# Reading a nanobody interface on a Penicillium Y3-like protein

The surface this nanobody covers is made mostly of beta strands, with exposed tyrosines and a tryptophan set among polar and charged side chains. It belongs to a glycan binding protein Y3-like domain-containing protein from Penicillium, and the sequence shown may be a single domain.

Target: MQISHLFTALLAMGLVSATPTEEAQIEERSCSGGKKWGDNRNVAIDHAGRWCSGNGGSEGYRAGQTKYGCYNLQFGNNKAEFWIQRKATTGGSLTSSQCNAYMQEQINNCERGGSGERNGWYFRADVNAGRCS

Starting nanobody: QVQLQESGGGLVQPGGSLRLSCAASGSVSSNGLTGWYRQTPGNQRELVATIFSKGGTSYADSLKGRFTISRENAENTVYLQMNSLKPEDTAIYYCKYEEPSSSHTLTDYWGQGTQVTVSS

Every structure and outcome here is a computed prediction, with no affinity measurement behind it. Residues are numbered sequentially along each chain, not by an antibody scheme.

At the start, the binder's CDR2 loop lies over the target's Trp83, Gln85, Tyr122 and Arg124, while CDR3 covers the target's Thr66, Tyr68, Tyr71 and the same Trp83. CDR1 and the framework add further contacts. Each mutation changes the binder, and each mutant is compared with the current lead, initially the starting nanobody.

## Phe52Trp

Problem: The binder's Phe52, in CDR2, rests against the target's Trp83, Tyr122 and Arg124. What happens with a larger aromatic ring?

Solution: Predicted affinity falls sharply. The mutant has no reliable modelled placement, so its contacts are unknown. The space probably suits a phenyl ring but not the wider indole.

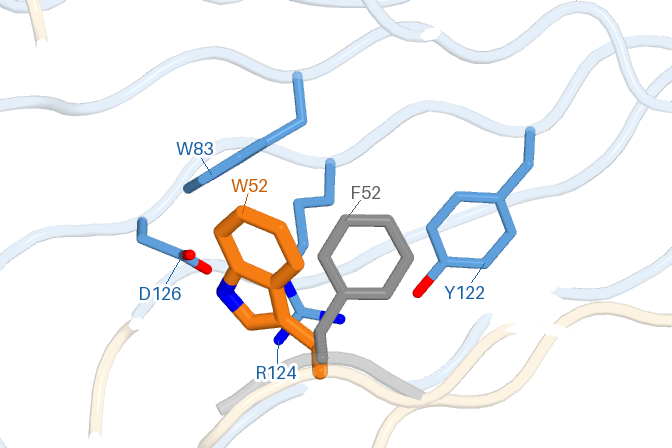
Phe52Trp is overlaid on the earlier pose near the target's Trp83, Tyr122, Arg124 and Asp126, with the old side chain gray, the new one orange and target residues blue. Throughout, dashed lines are the polar contacts of just the one model drawn; the description keeps to bonds found in a majority of the models.

## Pro100Tyr

Problem: In CDR3, the binder's Pro100 sits on the target's Tyr68 and Trp83. How does tyrosine compare?

Solution: It is expected to reduce affinity greatly, and the binding geometry becomes uncertain. Proline restrains the backbone and fits compactly against aromatic rings, so tyrosine may both loosen the loop and crowd the site.

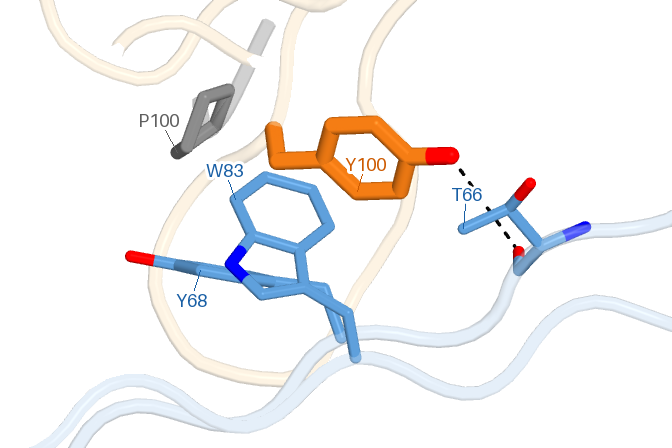
Pro100Tyr is shown with the target's Thr66, Tyr68 and Trp83.

## Ser102Tyr

Problem: The binder's Ser102, also in CDR3, only grazes the target's Tyr68 and Ser133. What does a tyrosine do here?

Solution: Predicted affinity falls. The new ring meets the target's Ser133, and the binder's His104 gains contacts with the target's Gly69 and Cys70. However, His104 loses its hydrogen bond to the target's Tyr71, and the binder's Ser103 loses its backbone bond to Cys70. The rearrangement seems to cost more than it brings.

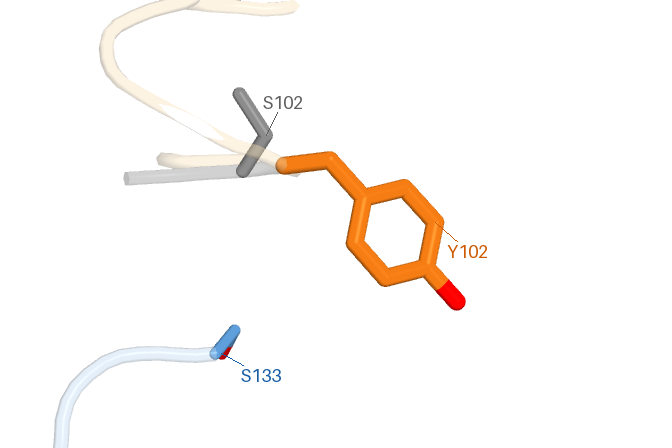
Ser102Tyr is shown with the target's Ser133.

## Glu98Gln

Problem: The binder's Glu98, in CDR3, makes only glancing contact with the target's Thr66. Does swapping its carboxylate for an amide matter?

Solution: The swap is expected to enhance affinity, and this mutant becomes the current lead. Gln98 touches Thr66 just as lightly, so contacts do not explain the gain. Possibly a neutral group is easier to shield from water than a charge with no partner on the target.

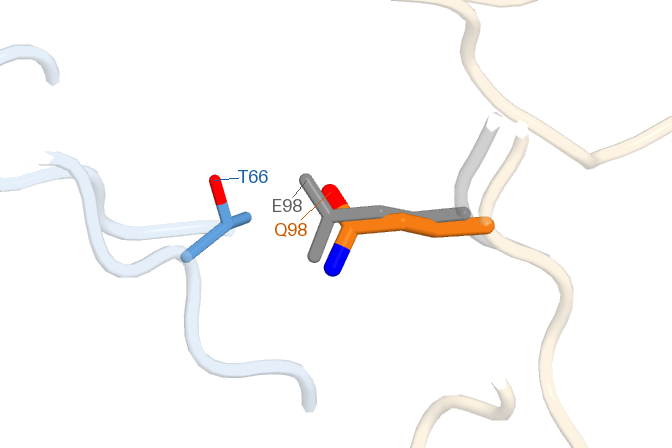
Glu98Gln is shown with the target's Thr66.

## Leu106Phe

Problem: The binder's Leu106, in CDR3, nestles against the target's Thr66, Tyr68 and Trp83. How does phenylalanine fare among these neighbors?

Solution: Predicted affinity drops steeply. Phe106 reaches the same residues, but the binder's His104 no longer lies against the target's Tyr71, and the binder's Ser103 presses on the target's Cys70. The larger, flatter side chain may be displacing the loop.

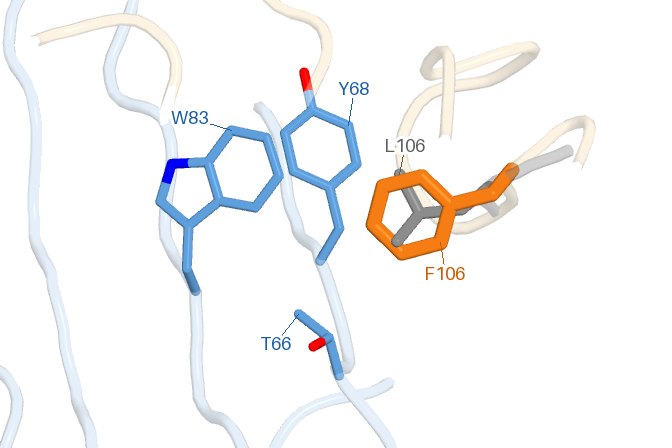
Leu106Phe is shown with the target's Thr66, Tyr68 and Trp83.

## Ser58Tyr

Problem: In CDR2, the binder's Ser58 hydrogen-bonds to the target's Gln85 and touches its Tyr122. What follows when the hydroxyl sits on an aromatic ring?

Solution: Predicted affinity falls a long way, and no convincing complex emerges. Tyrosine holds its hydroxyl much farther from the backbone, and its ring probably lacks room.

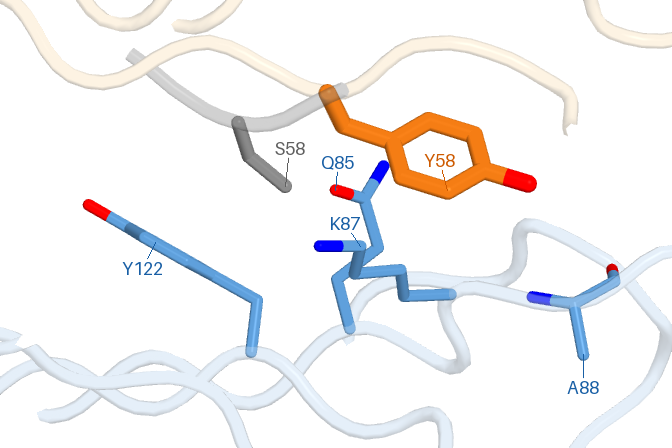
Ser58Tyr is shown with the target's Gln85, Lys87, Ala88 and Tyr122.

## Gly56Ala

Problem: The binder's Gly56, in CDR2, skims the target's Tyr122 and Arg124. What is the effect of adding a methyl group?

Solution: It is expected to reduce affinity. Ala56 brushes the same residues and the target's Ser115, which does little to explain the loss. The loop may need a backbone conformation that glycine adopts more easily.

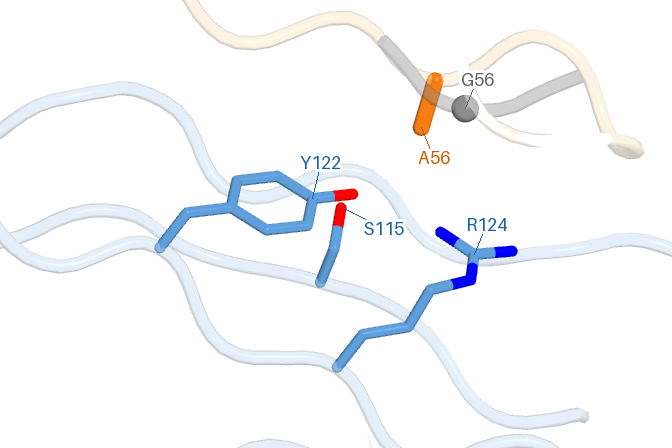
Gly56Ala is shown with the target's Ser115, Tyr122 and Arg124.

## Ser58Trp

Problem: The binder's Ser58 still contacts the target's Gln85 and Tyr122. How does tryptophan, with its hydrogen-bonding NH, behave there?

Solution: A large fall in affinity is predicted, with no dependable pose. As with tyrosine, excess bulk is the likely cause.

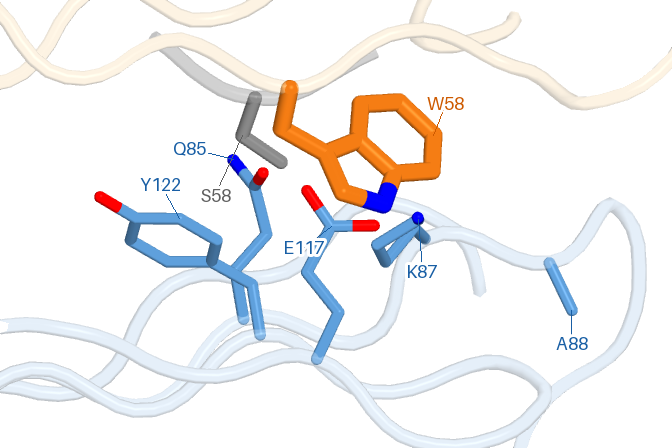
Ser58Trp is overlaid on the earlier pose near the target's Gln85, Lys87, Ala88, Glu117 and Tyr122.

## Leu106Ile

Problem: The binder's Leu106 lies on the target's Thr66, Tyr68 and Trp83. Is its isomer isoleucine interchangeable with it?

Solution: Predicted affinity falls, though less than with phenylalanine. Ile106 keeps the same partners, while the binder's Ser58 loses its hydrogen bond to the target's Gln85. Branching nearer the backbone may fit less well, suggesting that shape matters here as well as hydrophobicity.

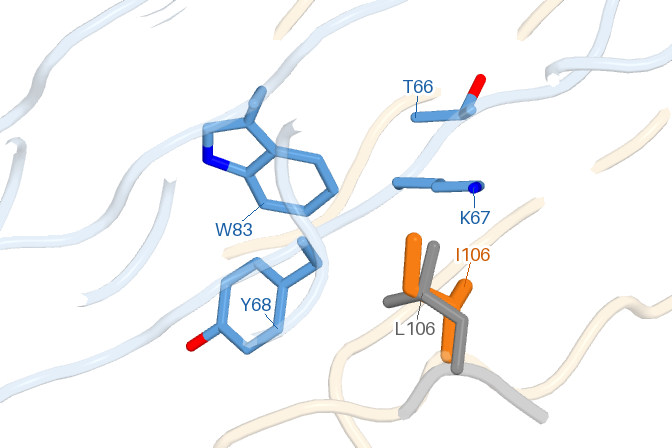
Leu106Ile is shown with the target's Thr66, Lys67, Tyr68 and Trp83.

## Asn31Lys

Problem: In CDR1, the binder's Asn31 hydrogen-bonds to the target's Glu81. What does a positive charge do here?

Solution: Predicted affinity is essentially unchanged, and the current lead keeps asparagine. Lys31 loses the hydrogen bond and lies near the target's Lys79, whose like charge may offset any attraction to Glu81.

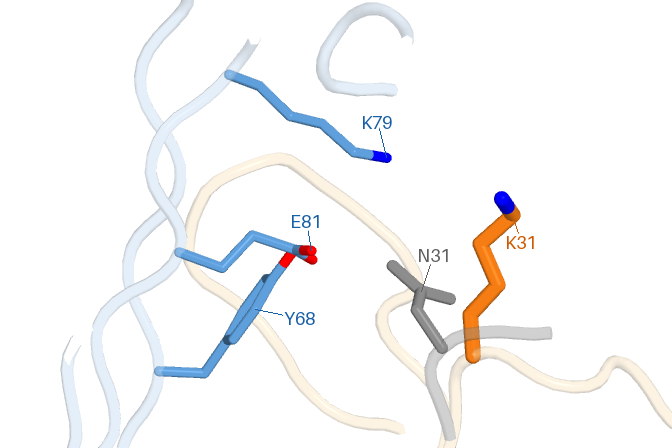
Asn31Lys is shown with the target's Tyr68, Lys79 and Glu81.

## Lys54Met

Problem: The binder's Lys54, in CDR2, leans on the target's Asp126 and hydrogen-bonds to the backbone of its Val127. How does an uncharged chain of similar length compare?

Solution: Methionine is expected to reduce affinity severely. It only brushes the target's Arg124, Asp126 and Asn128. This polar patch probably favors lysine's amino group, which donates hydrogen bonds and complements the nearby aspartate.

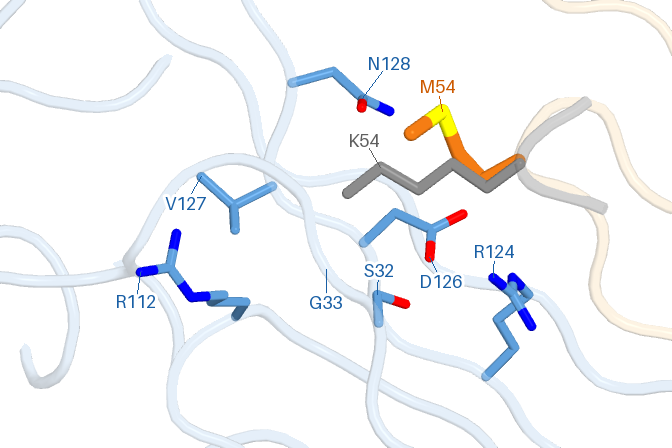
Lys54Met is shown with the target's Ser32, Gly33, Arg112, Arg124, Asp126, Val127 and Asn128.

## Thr57Asn

Problem: The binder's Thr57, in CDR2, lightly touches the target's Glu117 and Tyr122. What comes of asparagine in its place?

Solution: Predicted affinity rises, and the mutation joins Glu98Gln in the current lead. Asn57 just grazes Tyr122, and the binder's Ser58 loses its hydrogen bond to the target's Gln85, so contacts do not account for the gain. Asparagine may better suit the loop's conformation.

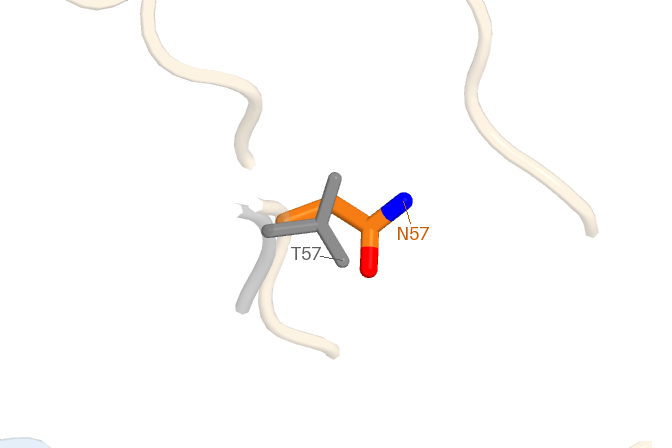
Thr57Asn is shown with no target residue close enough to be drawn.

## His104Phe

Problem: In CDR3, the binder's His104 rests on the target's Gly69 and Tyr71 and hydrogen-bonds to the latter. What happens with a nonpolar ring?

Solution: Predicted affinity holds about level, so histidine stays. Phe104 keeps both neighbors and reaches the target's Trp51. The added nonpolar contact may compensate for the lost hydrogen bond.

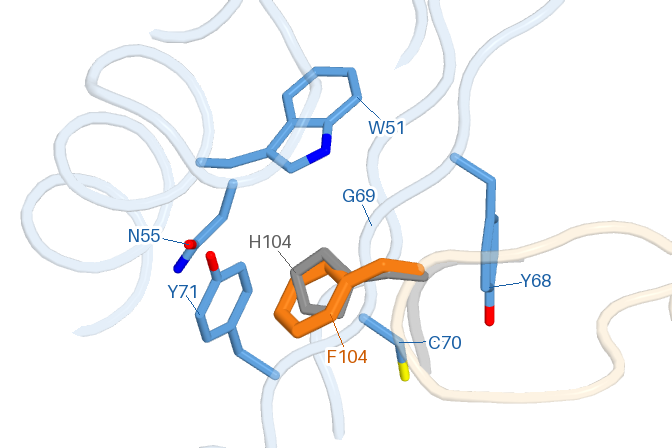
His104Phe is shown with the target's Trp51, Asn55, Tyr68, Gly69, Cys70 and Tyr71.

## Leu106Lys

Problem: The binder's Leu106 remains against the target's Thr66, Tyr68 and Trp83. How does a flexible, positively charged side chain fare?

Solution: Predicted affinity falls drastically, and the mutant cannot be placed with confidence. Lysine can interact with aromatic rings, but here it probably gives up leucine's fit and brings a charge into a largely nonpolar site.

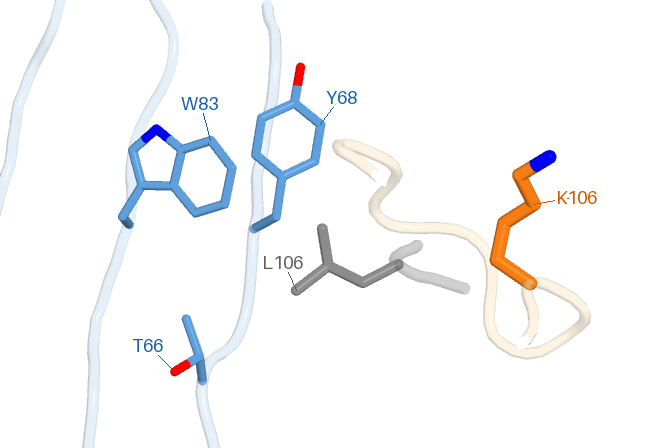
Leu106Lys is overlaid on the earlier pose near the target's Thr66, Tyr68 and Trp83.

## Ser58Thr

Problem: In the current lead, the binder's Ser58 touches the target's Tyr122 but no longer bonds to its Gln85. What does threonine's extra methyl group do?

Solution: It is expected to enhance affinity, and this mutant becomes the current lead. Thr58 hydrogen-bonds to Gln85 and fits against both Gln85 and Tyr122. In the framework, the binder's Tyr37, Glu46 and Leu47 lose contacts with the target's Gly64, Thr89 and Gln85, respectively. Threonine probably fills a small space that aromatic rings overfill, while keeping its hydroxyl near the backbone.

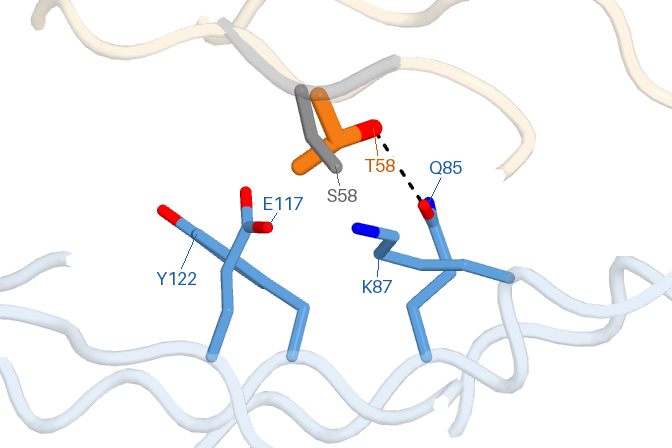
Ser58Thr is shown with the target's Gln85, Lys87, Glu117 and Tyr122.

## The resulting nanobody

The best design carries Thr57Asn, Ser58Thr and Glu98Gln. Its predicted affinity is far higher than that of the starting nanobody, and its interface is modelled with confidence.

Final nanobody: QVQLQESGGGLVQPGGSLRLSCAASGSVSSNGLTGWYRQTPGNQRELVATIFSKGGNTYADSLKGRFTISRENAENTVYLQMNSLKPEDTAIYYCKYQEPSSSHTLTDYWGQGTQVTVSS

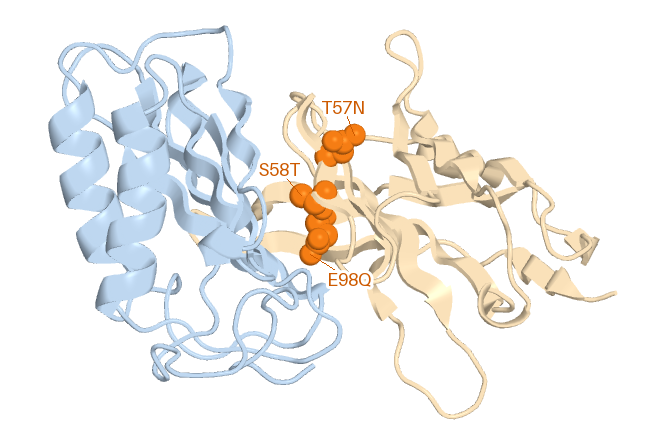
The final complex is shown with the target pale blue, the binder pale orange and the side chains that differ from the start as orange spheres.

## What this target wants

The predictions favor a close fit around the target's Trp83. The binder's Phe52 covers it together with the target's Tyr122 and Arg124, while the binder's Pro100 and Leu106 cover it together with the target's Tyr68. Every replacement tried at these binder positions lowers predicted affinity.

Beside the target's Gln85 and Tyr122, binder position 58 does best with a small hydroxyl-bearing side chain, especially threonine. The models prefer lysine to methionine at binder position 54, near the target's Asp126 and Asn128. At the lightly contacting binder positions, they favor Gly56, Asn57, Gln98 and Ser102, though the reasons are less certain.

The binder tolerates histidine or phenylalanine at 104, against the target's Tyr71, and asparagine or lysine at 31. Its Thr50 bonds to the target's Gln85 and its Asp61 forms a salt bridge with the target's Lys87, but neither is tested by mutation.

Above all, the predictions argue against larger aromatic side chains at binder positions 52, 58, 100, 102 and 106, against lysine at 106, and against trading away the amino group at 54.